# Fitting a nanobody to an acidic helix of a DUF4326 protein

How does a binder grip a surface where charged and greasy side chains sit together? On this DUF4326 domain-containing protein, a helical stretch mixes carboxylates with leucines and a proline. Covering the hydrocarbon is favorable, but any carboxylate stripped of water needs a new polar partner.

Target sequence: MCRVLNARIVGKAPAPGRVYVGRPSKWGNPFVIGRDGSRAEVIAKYRAWLSSQPELLDALDELRGRDLVCWCAPHACHGDVLIELANRP

Starting nanobody sequence: QVQLAESGGGLVQAGGSLRLSCAASGRTSSLSSMGWFRQAPGKERDFVAGIVFRIDLIYYADSVKGRFTITRDNYKNTLYLQMDSLKPEDTAVYYCKGTTRNEYTGTRTYVWGQGTLVTVSS

Here is the predicted structure of the unmutated complex.
Amino acid sequence: MCRVLNARIVGKAPAPGRVYVGRPSKWGNPFVIGRDGSRAEVIAKYRAWLSSQPELLDALDELRGRDLVCWCAPHACHGDVLIELANRP
Amino acid sequence: QVQLAESGGGLVQAGGSLRLSCAASGRTSSLSSMGWFRQAPGKERDFVAGIVFRIDLIYYADSVKGRFTITRDNYKNTLYLQMDSLKPEDTAVYYCKGTTRNEYTGTRTYVWGQGTLVTVSS
Repeated sequence: MCRVLNARIVGKAPAPGRVYVGRPSKWGNPFVIGRDGSRAEVIAKYRAWLSSQPELLDALDELRGRDLVCWCAPHACHGDVLIELANRP
Repeated sequence: QVQLAESGGGLVQAGGSLRLSCAASGRTSSLSSMGWFRQAPGKERDFVAGIVFRIDLIYYADSVKGRFTITRDNYKNTLYLQMDSLKPEDTAVYYCKGTTRNEYTGTRTYVWGQGTLVTVSS
């Protein structure tokens, strides 16, 4: 089962089966908790924003079957959106 | 090494329908995705709809959601765009785009068809 991992625990360095999705990668969330809303609001904004990013959607299969690394786990973040979309049956 | 050929464009009255086809040939096994773009005179080429094969993801520009539908025929290596409830603002040259990915390097390369003109009269 693919997971969102915390870079503080696993590191952000490239590794087999892992993709870093935090800033400044193309997958990074441009919305900031506080400035752009609560955690839930920022995640919703990311989902809506991503749906209008055809270049990122076109590349989503790069993430299929991989653990995603950012700074948020165990808290919810944009990585949860990416894992959902990349691993649809 | 992949070639794309569009067909199905033409003149249609507002509210009408057309179905565009994009036939892929060559090394079609290297295609990771396909999609439709359109370009009205004097404007940039805009995204319309796309499909990512490996994850079965189909997505549409907001302006066409609910009116346009992507389907495919894997046997014929052909992508279709069913366009319903057409509006004059849908008038454009429609281009098919394919994305190929080198299995070893991960390099992504794009291929475009020649385009097919769709004119929607009011």

Residues are numbered sequentially along each chain, without an antibody numbering scheme. All structures and outcomes here are computed, and none has been checked by experiment. Each round edits the binder and compares the result with the incumbent, the best design so far, which at first is the starting nanobody.

## Round 1

Problem: In CDR3, binder R108 forms salt bridges with target D58 and E62 and a hydrogen bond to the D58 backbone, while binder Y110 grazes D58. What is the predicted impact of R108->H + Y110->K on binding strength?

Solution: Predicted binding falls sharply, and no reliable pose emerges. Histidine is shorter than arginine and mostly neutral, so it probably cannot bridge both acids, though the lysine may share the blame.

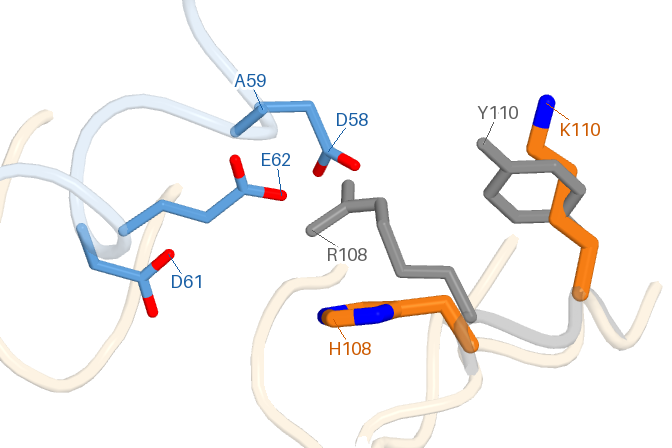
R108->H + Y110->K near target D58 and E62, with old side chains in gray, new ones in orange and target residues in blue. Throughout, dashed lines are the polar contacts of just the one model drawn; only those that persist from model to model count as bonds in the text.

## Round 2

Problem: In CDR2, binder L57 rests against the target's own L57. Binder Y59 covers target P54 and L57 and hydrogen-bonds to the P54 backbone. With L57->S + Y59->W, would modelled binding stay the same?

Solution: No, it drops steeply, leaving the binder's placement uncertain. Serine offers little hydrocarbon and tryptophan changes the ring's size, so either could spoil the fit on this nonpolar patch.

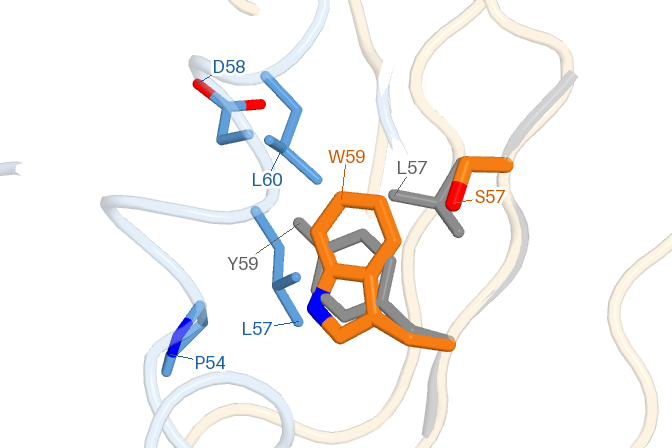
L57->S + Y59->W beside target P54 and L57.

## Round 3

Problem: Binder S33, in CDR1, hydrogen-bonds to target D58, and binder V52, in CDR2, leans on target D58 and D61. Is predicted binding enhanced by S33->T + V52->K?

Solution: No, it is essentially unaltered, and the incumbent stays. T33 keeps the hydrogen bond, while K52 pairs with target D61 and touches target L57 and L60. Binder R54 gains a salt bridge and backbone hydrogen bonds, but binder I55 loses some packing and Y59 its hydrogen bond. Gains and losses may cancel.

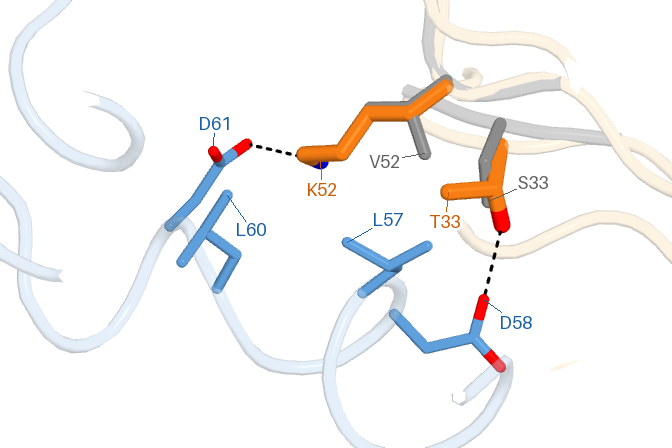
S33->T + V52->K with target L57, D58, L60 and D61.

## Round 4

Problem: Binder S32, in CDR1, only brushes target D61, while binder Y59 lies over target P54 and L57. What affinity change is expected from S32->A + Y59->L?

Solution: A large decrease is expected, with no dependable pose. Leucine is hydrophobic but lacks a flat ring to lay against proline. That seems a likelier cause than the trimming of a marginal serine.

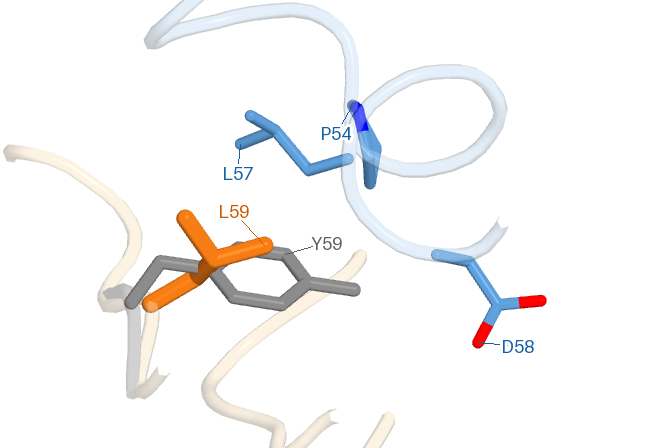
Y59->L beside target P54 and L57.

## Round 5

Problem: Binder I55, in CDR2, nestles among target L60, D61, R64 and A86, and binder Y59 covers target P54 and L57. How does I55->N + Y59->D affect predicted binding strength?

Solution: It is predicted to weaken greatly, and the complex has no settled arrangement. Both edits put polar groups on hydrocarbon, and the aspartate adds negative charge near an acidic helix, so both are suspect.

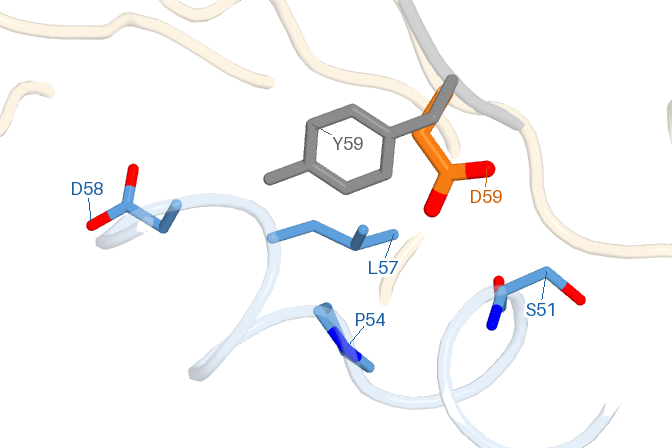
Y59->D near target P54, L57 and D58.

## Round 6

Problem: Binder T99, in CDR3, hydrogen-bonds to target D58, and binder Y59 contacts target P54 and L57. If Y59->N + T99->S were the only difference from the incumbent, would computed binding hold steady?

Solution: No, it declines heavily, without a trustworthy pose. Serine retains a hydroxyl, whereas asparagine gives up the whole ring, which points tentatively to position 59.

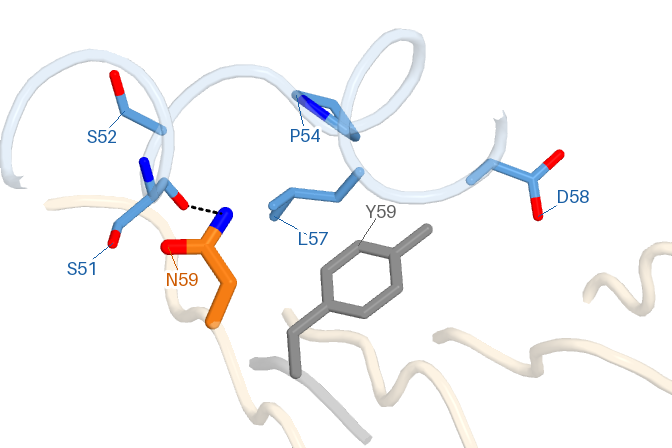
Y59->N near target P54 and L57.

## Round 7

Problem: Binder S32 skims target D61, and binder I55 sits against target L60, D61, R64 and A86. Does S32->G + I55->V enhance modelled binding?

Solution: No, it is greatly diminished, and the binder finds no clear position. Valine is one carbon shorter and may underfill the site, while glycine may loosen CDR1.

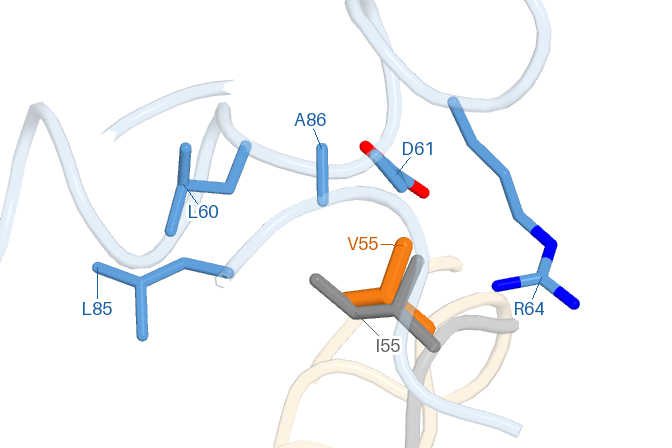
I55->V among target L60, D61, R64 and A86.

## Round 8

Problem: Binder R108 bridges target D58 and E62, and binder S32 lies at the edge of target D61. What is the expected affinity change for S32->G + R108->P?

Solution: A steep loss is expected, with no credible pose. Proline removes the positive charge and constrains the CDR3 backbone. The glycine also appears in round 7, however, so it cannot be cleared.

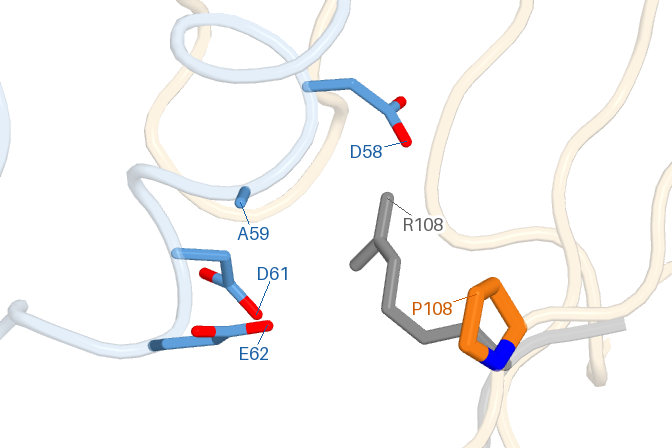
R108->P near target D58 and E62.

## Round 9

Problem: Binder I55 touches target L60, D61, R64 and A86, while its CDR2 neighbor D56 has no consistent target contact. Identify the predicted impact of I55->L + D56->R.

Solution: Predicted binding strength increases, and the variant becomes the incumbent. L55 keeps all four partners, and the backbones of both new residues hydrogen-bond to target R88. Replacing an acid with a base may suit this acidic site, although R56 shows no salt bridge and neither edit is tested alone.

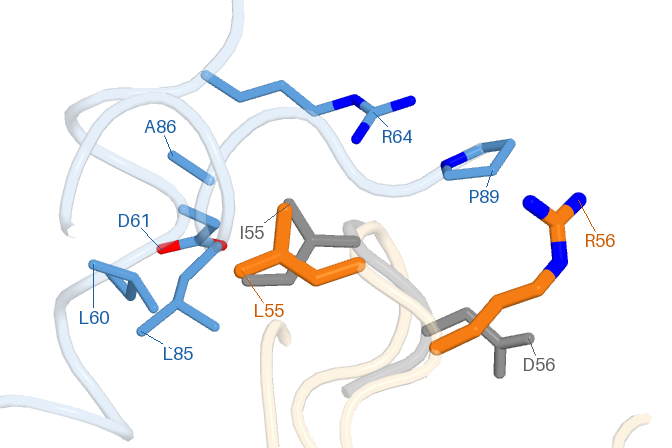
I55->L + D56->R with target L60, D61, R64, A86 and P89.

## Round 10

Problem: Binder V52 rests on target D58 and D61. Binder L55 fits among target L60, D61, R64 and A86, with its backbone bonded to target R88. Would V52->N + L55->Y leave predicted binding unchanged?

Solution: No, it falls far below the incumbent's, and no convincing pose results. Tyrosine may be too bulky for a site that accommodates leucine, and its failure would mask whatever the asparagine offers.

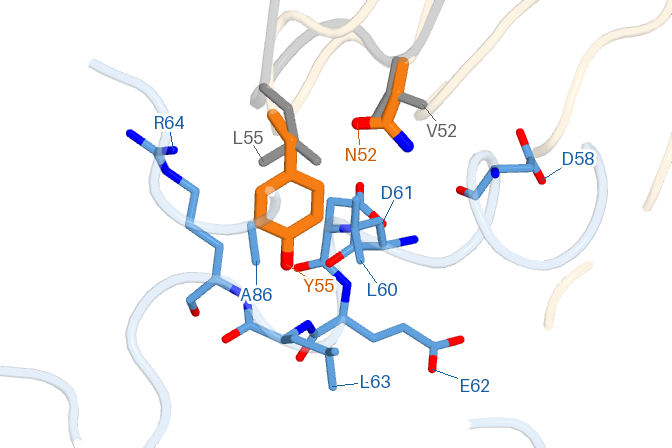
V52->N + L55->Y near target D58, L60, D61 and R64.

## Round 11

Problem: Binder L55 contacts target L60, D61, R64, A86 and R88, and binder Y59 spans target P54 and L57. Is computed binding improved by L55->Y + Y59->H?

Solution: No, it is much reduced. Y55 retains the packing and hydrogen-bonds to the backbone of target L60 and D61, but H59 reaches only target L57. Binder V52 leaves the two acids, binder R56 loses target R88, and binder R108 approaches the like-charged target K26. The new bonds seem to come at the cost of a shifted fit.

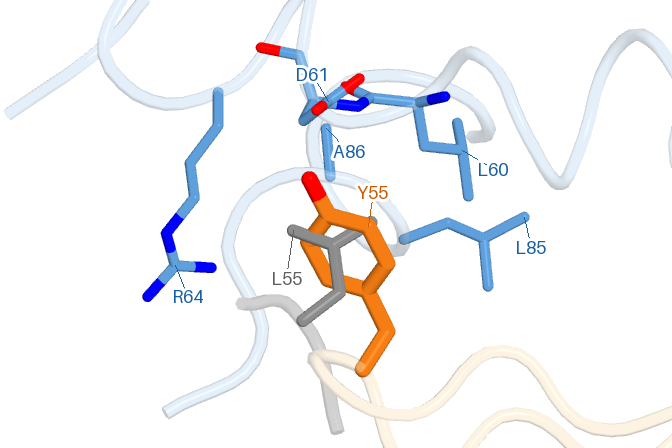
L55->Y among target L60, D61, R64 and A86.

## Round 12

Problem: Binder V52 lies against target D58 and D61, and binder T99 hydrogen-bonds to that same D58. What should V52->R + T99->K do to modelled affinity?

Solution: It produces a large predicted decrease and an unresolved pose. Charge alone does not explain this, since both new residues complement the acids and lysine at 52 is tolerated in round 3. Two long cations introduced together may crowd each other.

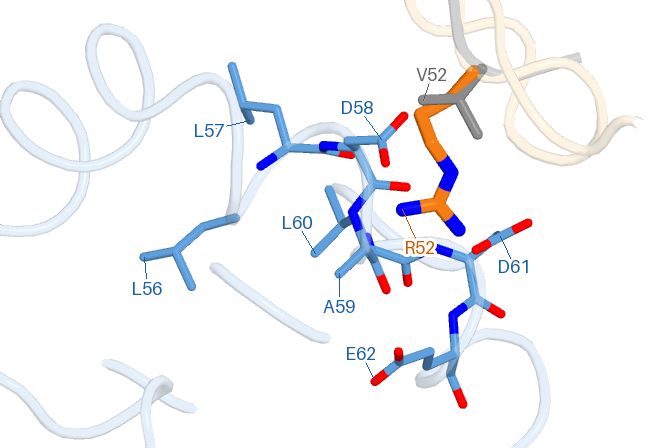
V52->R near target D58, D61 and E62.

## Round 13

Problem: Binder S32 makes glancing contact with target D61, and the backbone of binder R56 bonds to target R88. How does predicted binding strength respond to S32->H + R56->W?

Solution: It decreases greatly, with no reliable placement. The old contacts explain little, because tryptophan could make the same backbone bond. Lost charge at 56 or added bulk at either position may be responsible.

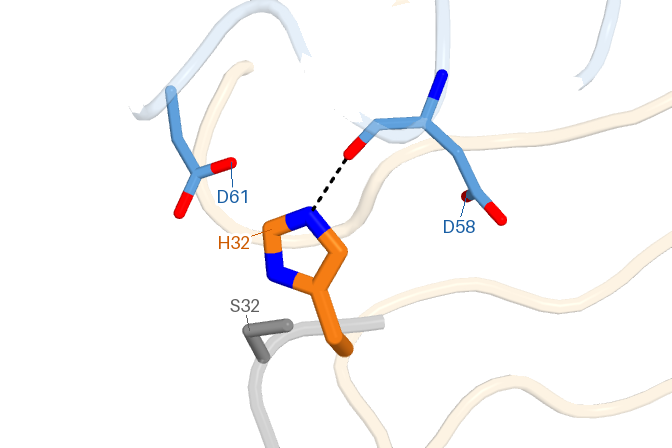
S32->H near target D58 and D61.

## Round 14

Problem: Binder L57 meets target L57, and binder Y59 covers target P54 and L57 while bonding to the P54 backbone. Would computed binding remain the same with L57->V + Y59->F?

Solution: No, it drops sharply, and the pose becomes uncertain. Both edits are conservative, removing just one carbon and one hydroxyl. This patch may depend on exact shape as well as hydrophobicity.

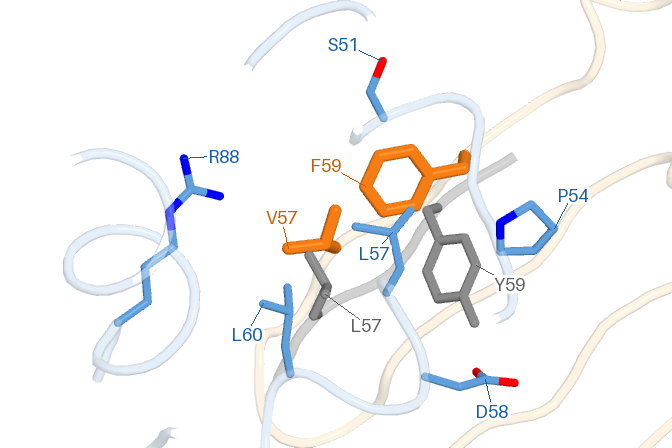
L57->V + Y59->F beside target P54 and L57.

## Round 15

Problem: Binder S32 sits at the fringe of target D61, and binder L57 presses on target L57. Does S32->R + L57->P strengthen predicted binding?

Solution: No, it is far weaker, with no settled pose. Proline shortens the side chain and may distort CDR2. Arginine might suit the nearby acids, but any such benefit is hidden here.

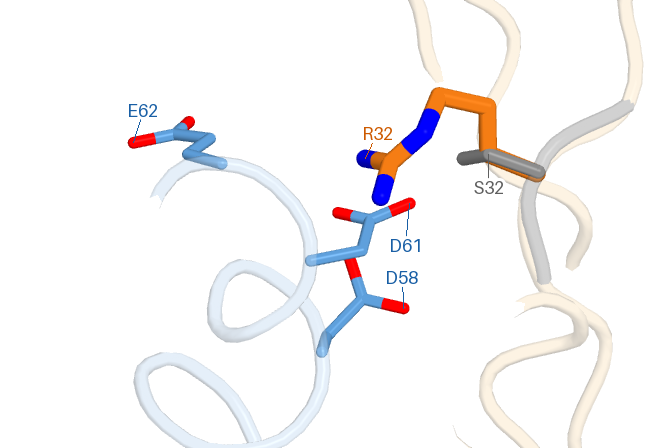
S32->R near target D58, D61 and E62.

## Round 16

Problem: Binder L55 packs among target L60, D61, R64 and A86 and bonds to target R88 through its backbone. Binder T99 hydrogen-bonds to target D58. What affinity change is expected for L55->I + T99->R?

Solution: An increase is expected, and this variant takes over as incumbent. The restored I55 keeps leucine's contacts, so the R88 bond does not require leucine. R99 forms salt bridges with target D58 and D61, lies against D58 and bonds to its backbone, while binder R108 releases target D58 and A59. Engaging two acids from position 99 plausibly drives the gain, though the edits are not separated.

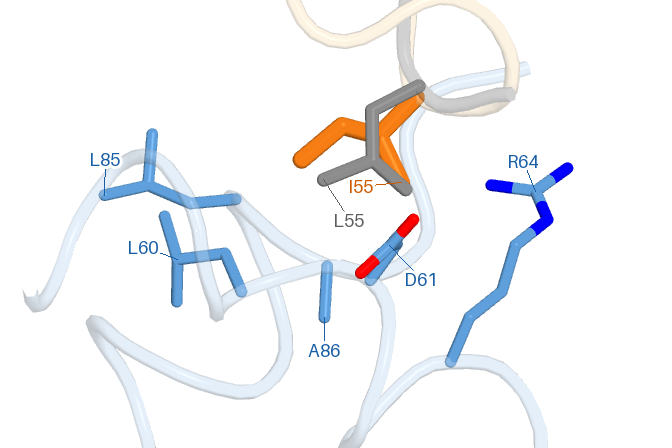
L55->I among target L60, D61, R64 and A86.

## Round 17

Problem: Binder Y59 lies across target P54 and L57, and binder Y110 scarcely reaches target D58. What is the modelled effect of Y59->K + Y110->M on binding strength?

Solution: Modelled binding weakens severely, without a dependable pose. A flexible, charged lysine is probably a poor cover for proline and leucine, although losing the ring at 110 could also matter.

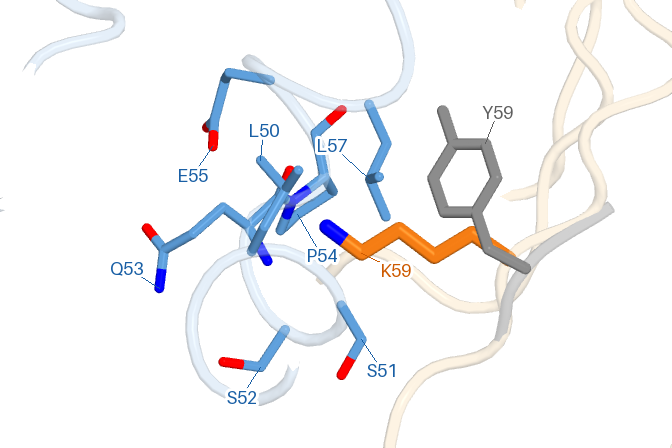
Y59->K near target P54, E55 and L57.

## Round 18

Problem: Binder S32 grazes target D61, and binder V52 rests on target D58 and D61. If S32->A + V52->N were the only difference, would predicted binding match the incumbent's?

Solution: No, it increases, and both edits enter the new incumbent. A32 makes no lasting contact, but N52 touches and hydrogen-bonds to target D61 and also bonds to the backbone of target L57 and D58. Binder R54 moves from the like-charged target R64 to D61, while binder Y59 loses its hydrogen bond. An amide probably suits this polar spot better than valine. Both edits appear in earlier losing pairs, which suggests that their partners or the earlier background matter.

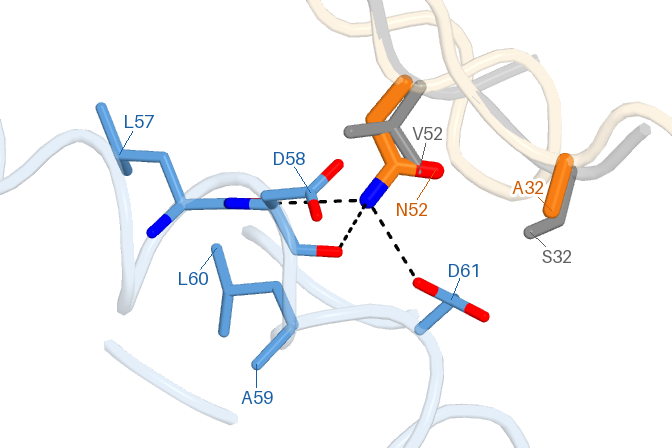
S32->A + V52->N with target L57, D58 and D61.

## Round 19

Problem: Binder S33 hydrogen-bonds to target D58, and binder L57 sits against target L57. Is computed binding enhanced by S33->I + L57->W?

Solution: No, it is strongly diminished, and no clear pose appears. Isoleucine lacks the hydroxyl that serine and threonine both offer target D58, and tryptophan may overfill the space at 57.

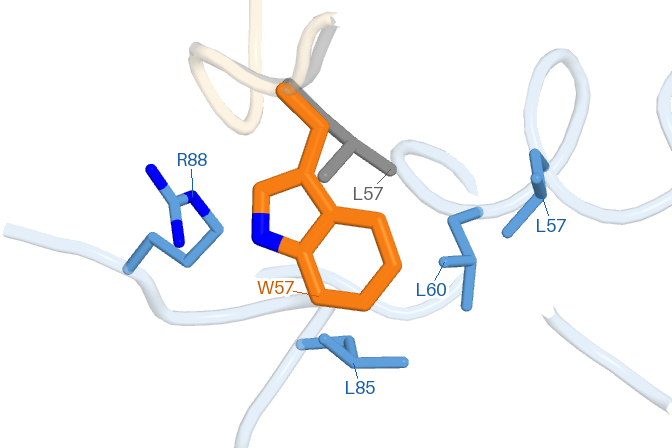
L57->W near target L57, L60 and R88.

## The best design and what the target asks of it

The best design comes from round 18 and carries S32->A + V52->N + D56->R + T99->R. Its modelled interface is confident, and its predicted binding is far better than that of the starting nanobody.

Final sequence: QVQLAESGGGLVQAGGSLRLSCAASGRTSSLASMGWFRQAPGKERDFVAGINFRIRLIYYADSVKGRFTITRDNYKNTLYLQMDSLKPEDTAVYYCKGRTRNEYTGTRTYVWGQGTLVTVSS

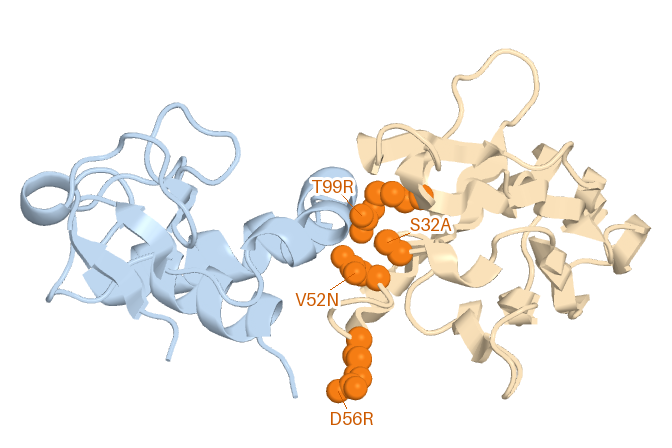
The whole final complex, with the target in pale blue, the binder in pale orange and side chains that differ from the start as orange spheres.

At the acidic helix, the predictions favor well-placed hydrogen-bond donors and cations. Binder R99 pairs with target D58 and D61, and binder R108 with target E62. A small hydroxyl at binder position 33 serves target D58, and an amide at 52 reaches both target D61 and the helix backbone.

On the nonpolar surface, they favor isoleucine or leucine at binder position 55, against target L60 and A86. They also favor binder L57 on target L57, with binder Y59 and framework F47 covering target P54. The tyrosine's packing seems more important than its hydrogen bond, which the best design lacks. Arginine is preferred at 56, where in the final model it hydrogen-bonds to target R88 and P89 and rests against P89.

The predictions argue against replacing binder L57, Y59 or R108, putting smaller or aromatic residues at 55, or introducing long cations at 52 and 99 together. Every such variant fares much worse, but each carries two edits, so these warnings apply more firmly to the pairs than to any single substitution.